# Sequence variants of a minibinder against the chaperone FliS

The target was the flagellar secretion chaperone FliS from Clostridia.

Target sequence: MNNSYRAYMQSQVMTAPKEKLVIMMYDGILRFARGAKEACLRNDIEEANRNLIKAQSIVGELMGSLNFEAGDIAKSLFLLYDYMHRRLIEANVKKDPEIIEEVCGMAAELKEAWQQSLKALKEAPTEADAGG

Starting binder sequence: MRRRVVELDVDGRHLVLSFDEALERMEEAARRGDMRLYVRLIAAYIRAAGRAGDINFYSAHRERLDRRGRERVLRALLR

Backbone model:
Amino acid sequence: MNNSYRAYMQSQVMTAPKEKLVIMMYDGILRFARGAKEACLRNDIEEANRNLIKAQSIVGELMGSLNFEAGDIAKSLFLLYDYMHRRLIEANVKKDPEIIEEVCGMAAELKEAWQQSLKALKEAPTEADAGG
Amino acid sequence: MRRRVVELDVDGRHLVLSFDEALERMEEAARRGDMRLYVRLIAAYIRAAGRAGDINFYSAHRERLDRRGRERVLRALLR
């Protein structure tokens, strides 16, 4: 499992188009945040800390990779990622699974929106400018 | 080109917004601390934008993510 997952992630991350890479990063946030929530619920403080730090790291990478030339939406996303980052830090201080779940909900909604955008592009009629 | 609007259901009402109107509502939601609506507005914006991948990976590498950027992402995912 662990070695298969690492090999899969390495192959995908190094070759994935931008849209899929974003989805993979949200999946990473969800994976680590859910692991942290489970650890909090069983009082495994060290595992909760490790997972929350990993989730924070992915949020930080999303913040650092924002394209502010895309318009004010990038500013809106920056504020959201900053909020998620601060909530994950607070969740780690308090070991609070409800704060973790709040962040999971946000990540899941954004992931679904990215997936729908990608799916709609693939299913659109053939148009030269249908979003590439 | 294509006419794109930001659409979402809020409290049983179907809203149809321009991108600018959606951004204004995002700012208002953030001021109120309504982070759930904030996320929903962003999600609707992403669905309408059509090239959502360019929102997150353009500025550092213009039109493509370079190898160093991908290595940072990989390390974050495998930590």

All structures and binding outcomes described here were predicted by computation, and none came from an experiment.

## Design 1

The starting binder, the initial baseline, received G to N at position 53, N to S at 56, L to A at 78 and R to A at 79. For predicted binding, these swaps were neutral. Binder S56 lost hydrogen bonds to target L62 and S65, and A78 gave up packing against target Y5, R6 and M9. The pose shifted and binder N53 reached target L121, perhaps compensating.

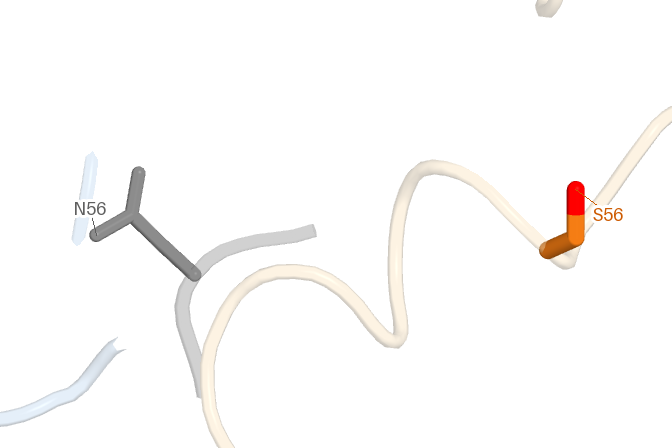
N to S at position 56, with the old binder overlaid on the new pose (old side chain gray, new orange); target residues, blue in close-ups, were too distant to draw here. Each close-up shows one of several predicted models, with close polar atoms joined by dashes; the text counts only contacts that most of the models share.

## Design 2

With V to W at position 39, L to T at 78 and R to L at 79, predicted binding held. Binder W39 kept target L80 and M106, lost L110 and hydrogen-bonded to E109, suggesting room for a larger side chain. Binder T78 hydrogen-bonded to target R6.

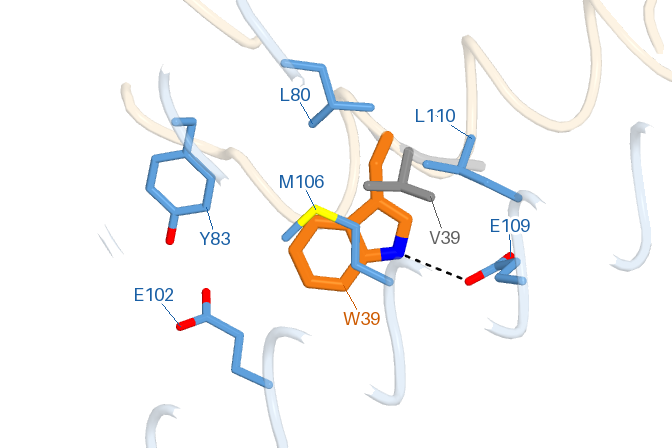
V to W at position 39, with target L80, M106, E109 and L110.

## Design 3

Under S to L at position 59, R to E at 62, L to F at 65 and L to Y at 74, modelled affinity moved upward, and this design became the baseline.

In a shifted pose, two previously unengaged binder positions joined the interface: F65 lay against target K18, L21, V22, M25 and S65, and E62 met target K18. The ring plausibly buried nonpolar surface, while the acid complemented the lysine. Binder Y74 retained packing against target M9, Q10 and V13 and added a hydrogen bond to the R6 backbone. No swap was tested alone, so none could take sole credit.

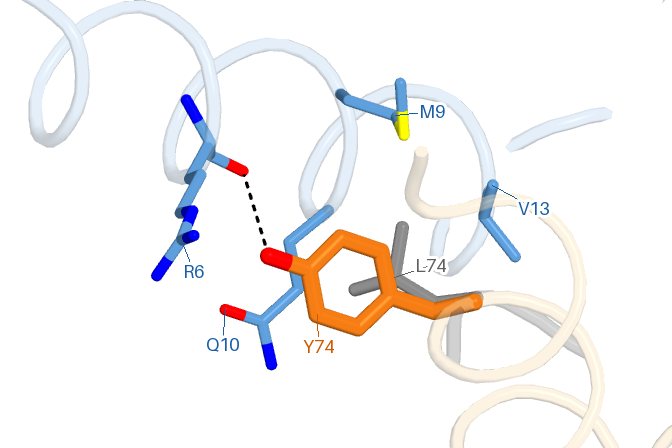
L to Y at position 74, with target R6, M9, Q10 and V13.

## Design 4

Swapping R to M at position 47, E to Y at 62 and R to K at 67 was neutral for computed binding. Binder M47 kept target A113 and Q116, Y62 kept target K18 while adding W114, and K67 kept target M14. Packing at these sites may have mattered more than exact residue identity.

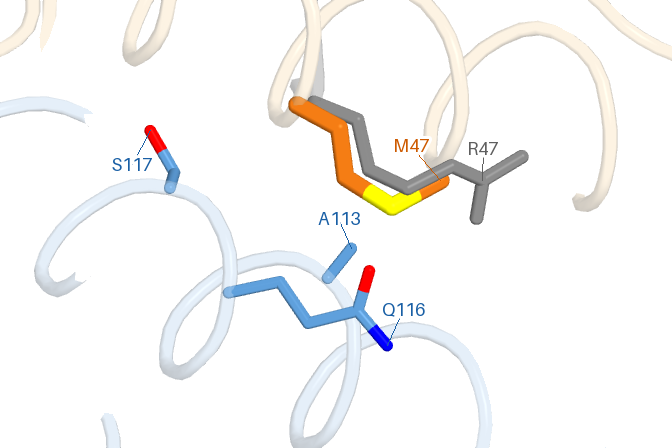
R to M at position 47, with target A113, Q116 and S117.

## Design 5

Binding with L to F at position 23, R to S at 51 and L to I at 59 was predicted to hold. Binder F23 covered target D72 and I73 as leucine had, so the ring found no new partner. Binder positions 51 and 59 remained peripheral.

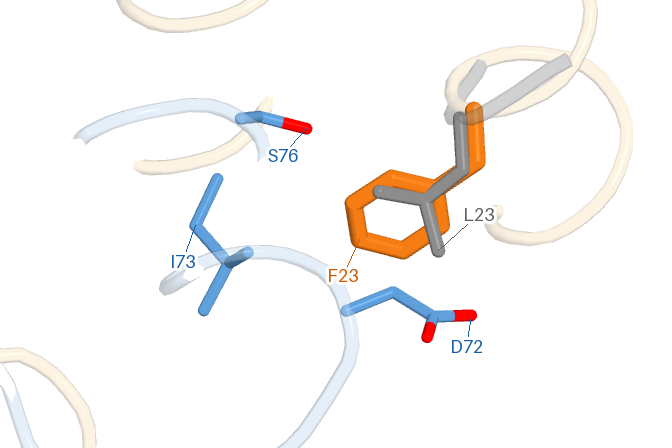
L to F at position 23, with target D72, I73 and S76.

## Design 6

Under Y to A at position 38, Y to S at 58, A to F at 60 and Y to R at 74, predicted affinity did not move appreciably. Binder F60 settled among target K18, V22, S65, L66 and W114. However, removing the binder's tyrosines cost contacts with target S76, L79 and L80 (from position 38), W114, S117, L118 and L121 (from 58), and R6 and M9 (from 74). Gains and losses may have cancelled.

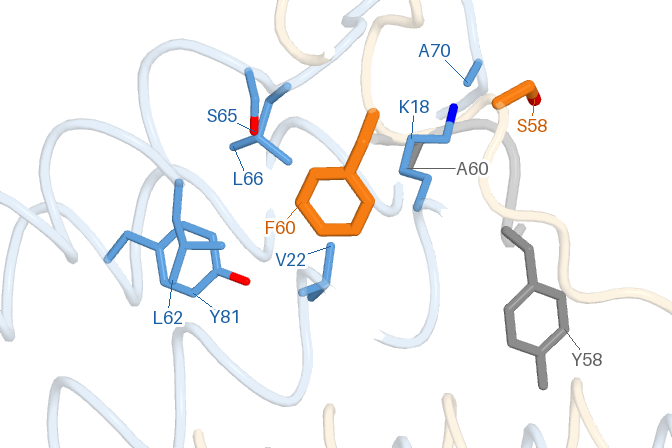
A to F at position 60 and Y to S at 58, with target K18, V22, L62, S65 and L66.

## Design 7

The swaps L to T at position 59, A to M at 60, Y to D at 74 and R to W at 79 were neutral for modelled binding. Binder M60 kept its backbone bond to target N67 and reached L66, A70, I73, A74 and L77. Binder D74 formed a salt bridge with target R6, while W79 lost one with target E47, possibly offsetting the gains.

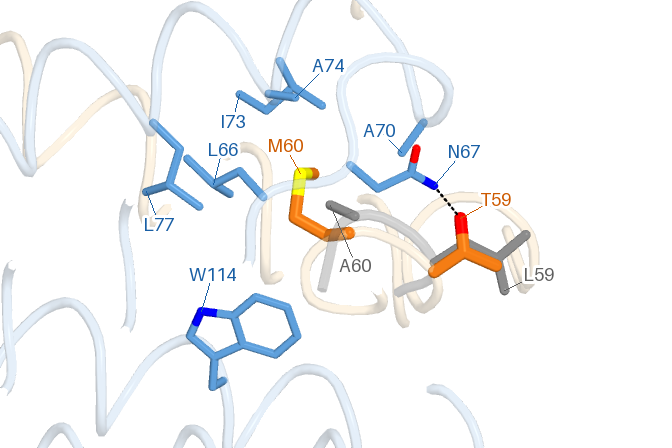
A to M at position 60 and L to T at 59, with target L66, N67, I73 and L77.

## Design 8

With Y to A at position 58, Y to R at 74 and R to Q at 79, computed binding held. Binder A58 only grazed target W114, R74 lost target R6 and M9, and Q79 moved from target F32 and E47 to K54. The contacts did not explain why these losses were tolerated.

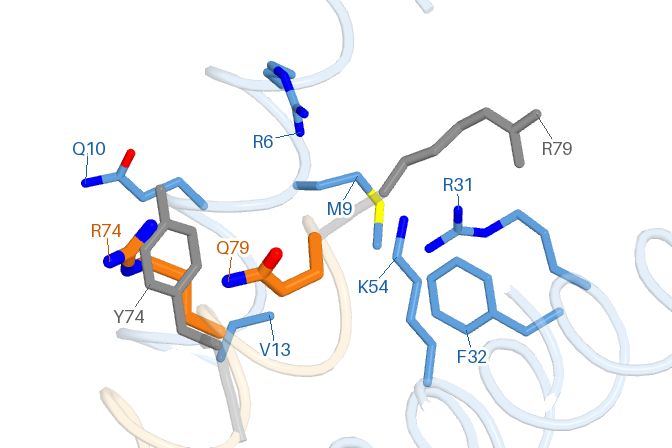
Y to R at position 74 and R to Q at 79, with target R6, Q10, V13 and K54.

## Design 9

Under Y to D at position 38, V to I at 39, R to N at 64 and R to K at 75, expected affinity stayed about level. Binder D38 lost the tyrosine's hold on target S76 and L79, while I39 still met target L80. Binder N64 added hydrogen bonds to the backbone of target S65 and L66, a possible counterweight.

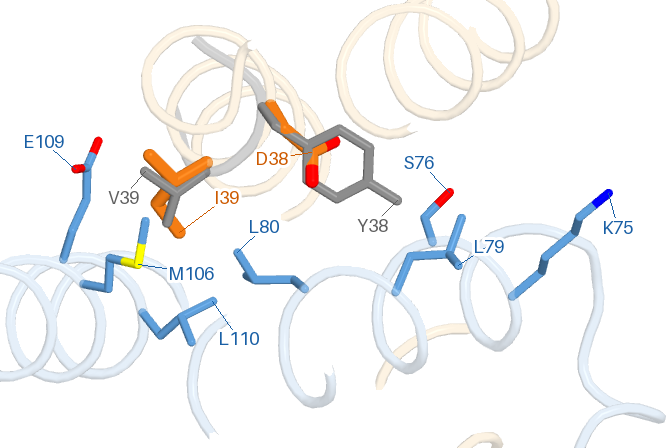
V to I at position 39 and Y to D at 38, with target S76, L79, L80 and E109.

## Design 10

For predicted binding, Y to Q at position 58, E to Y at 62, F to L at 65 and L to V at 78 were together neutral. The smaller binder L65 retained only target L21. Binder Q58 lay against target V22, Y81 and W114 and hydrogen-bonded to L62, S65 and Y81, which may have made up the difference.

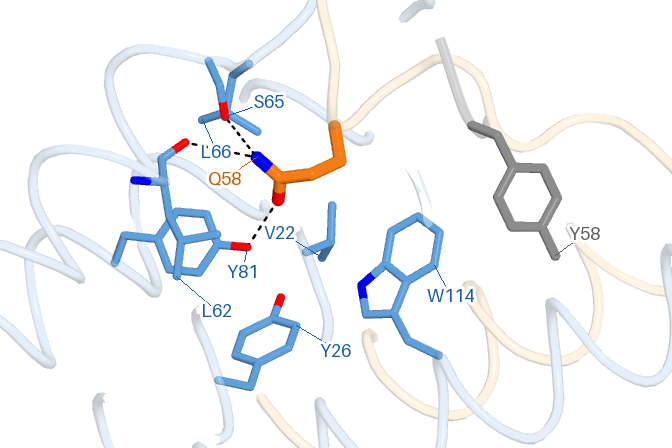
Y to Q at position 58, with the old binder overlaid on the new pose, and target V22, L62, S65, Y81 and W114.

## Design 11

With F to V at position 57, L to I at 59, Y to D at 74 and L to E at 78, modelled binding held. Binder V57 lost target I73 and W114, but binder I59 picked up target L77 and W114, apparently taking over that role. Both new acids formed salt bridges with target R6, without a net gain for the design.

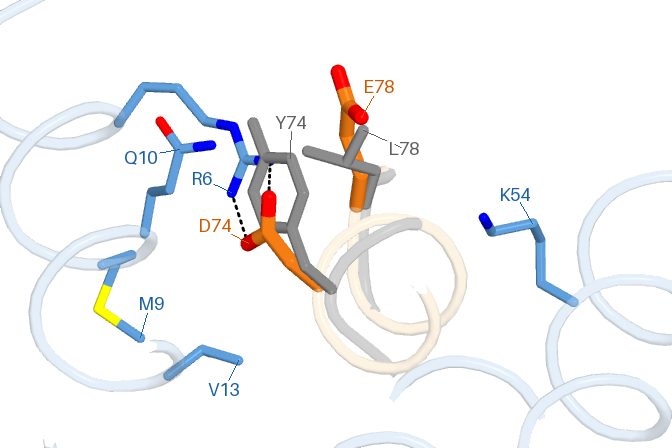
Y to D at position 74 and L to E at 78, with target R6, Q10, V13 and K54.

## Design 12

Under L to F at position 59, E to Q at 63 and R to D at 72, computed affinity was essentially unmoved. Binder D72 replaced a salt bridge to target E61 with a like-charge approach. Binder R64 paired with that glutamate instead, and Q63 bonded to the backbone of target S65, which may have absorbed the cost.

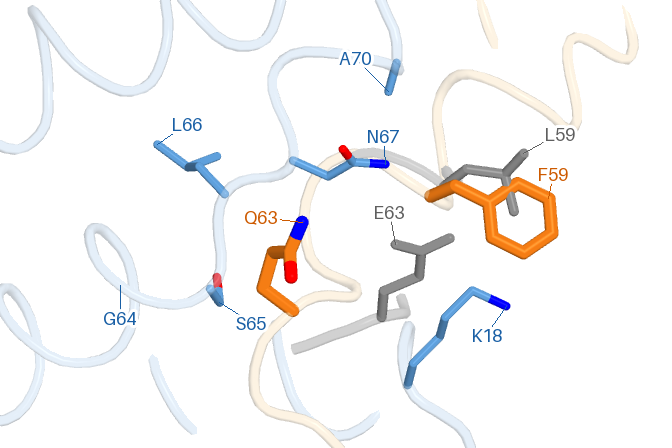
E to Q at position 63 and L to F at 59, with target K18, S65, L66 and N67.

## Design 13

Swapping Y to S at position 58, A to F at 60 and L to Y at 78 was beneficial for predicted binding, and this design replaced design 3 as the baseline.

Binder A60 had offered only a backbone bond to target N67, whereas F60 nestled against target V22, L62, S65, L66 and W114, a largely hydrophobic site suited to a phenyl ring. Binder S58 now bonded to target N67, and binder N56 took over the former tyrosine's contacts with target W114 and S117. Binder Y78 lay against target M9 and V13.

The same swaps at 58 and 60 had appeared in the neutral design 6. The difference could reflect binder Y78, the retention of Y38 and Y74, or both.

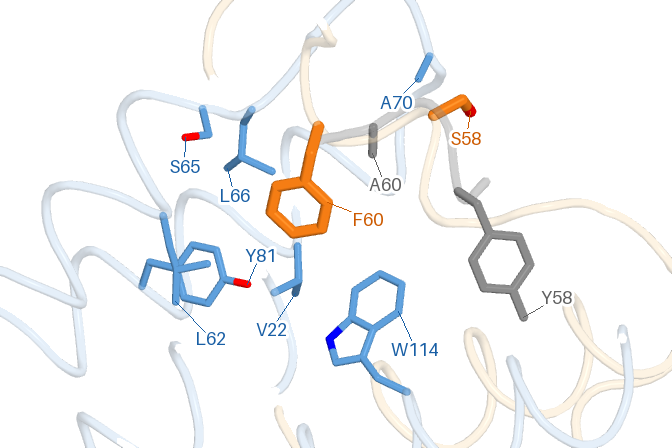
A to F at position 60 and Y to S at 58, with target V22, L62, S65, L66 and W114.

## Design 14

With A to L at position 30, Y to A at 38 and H to R at 61, predicted binding held. Binder A38 left the interface, but L30 reached target S76 and L79, plausibly covering part of the vacated surface. Binder R61 preserved the backbone pairing with target S65.

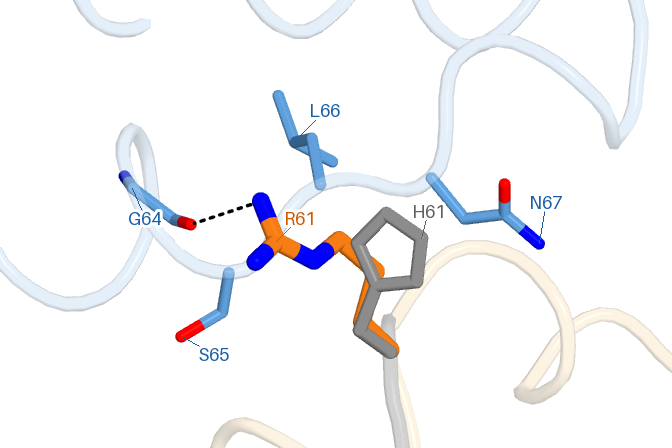
H to R at position 61, with target G64, S65, L66 and N67.

## Design 15

Under F to Y at position 60, R to Q at 64 and E to R at 71, modelled affinity moved downward, and the swaps were not kept. Binder Y60 left target V22, L62 and L66 for I73 and L77, and binder N56 lost target W114 and S117. The added hydroxyl may have suited the phenylalanine's site poorly. However, binder Q64 also lost a hydrogen bond to target G64, and R71 changed partners, so the cause was not isolated.

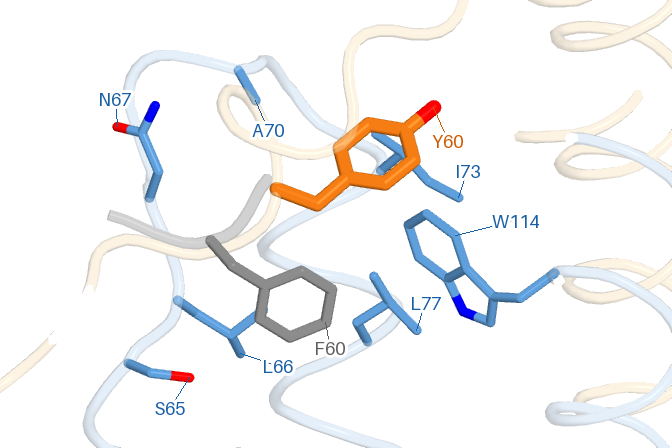
F to Y at position 60, with target N67, I73, L77 and W114.

## Design 16

For computed binding, Y to L at position 38, N to K at 56, F to N at 57 and R to K at 72 were neutral. Binder K56 and N57 made no persistent contact, L38 kept only target L80, and K72 lost the salt bridge to target E61. Scattered gains elsewhere did not clearly account for this tolerance.

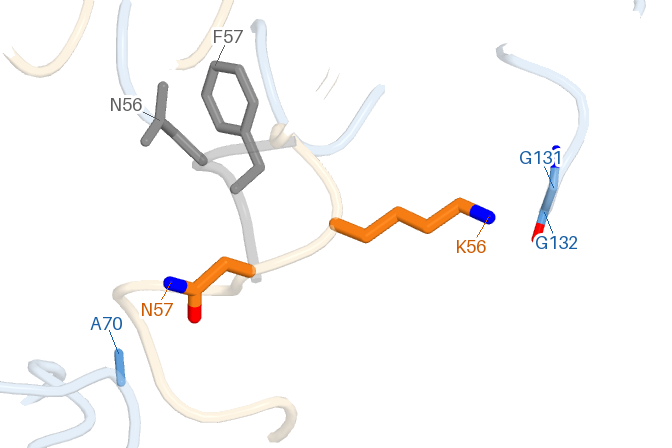
F to N at position 57 and N to K at 56, with the old binder overlaid on the new pose, and target A70, G131 and G132.

## Design 17

Binding with I to T at position 46, F to W at 57 and A to Q at 76 was expected to hold. Binder T46 kept target A113 and W114, while W57 exchanged target V22 for L121. Binder Q76 added hydrogen bonds to target S57 and E61, which may merely have replaced bonds to water.

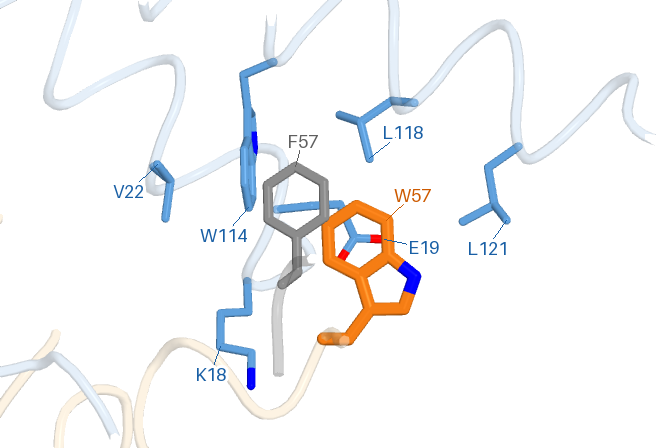
F to W at position 57, with target K18, E19, W114, L118 and L121.

## Overall result and target preferences

Design 13 was the best overall, with better predicted binding than the start and a confidently modelled interface. It carried L59, E62, F65 and Y74 from design 3, together with S58, F60 and Y78.

Final binder sequence: MRRRVVELDVDGRHLVLSFDEALERMEEAARRGDMRLYVRLIAAYIRAAGRAGDINFSLFHEERFDRRGRERVYRALYR

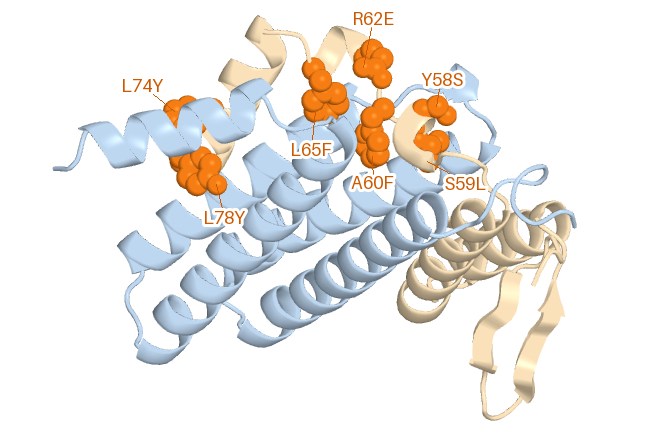
The final complex, with the target pale blue, the binder pale orange and side chains differing from the start as orange spheres.

Because swaps always came in groups, preferences at single positions remained inferences. The predictions favored nonpolar aromatic rings in the binder's loop: F60 against target V22, L62, L66 and W114, and F65 against target L21 and M25. Nearby, the backbones of binder L59 and H61 paired with target N67 and S65. Binder E62 formed a salt bridge with target K18, although tyrosine was tolerated at position 62.

Two binder helices flanked this loop. On one, hydrophobic V39, I42 and I46 covered target L77, L80, M106, L110 and W114. On the other, V73 and L77 met target L21, M24 and M25, while aromatic Y74 and Y78 covered target M9 and V13. Binder positions 38, 57, 72, 74 and 78 accepted quite different side chains.

The predictions disfavored combining tyrosine at binder position 60 with glutamine at 64 and arginine at 71, and designs adding acids beside target R6 gained nothing overall. They favored keeping position 60 bulky and nonpolar, with hydrophobic packing preserved on both sides of the loop.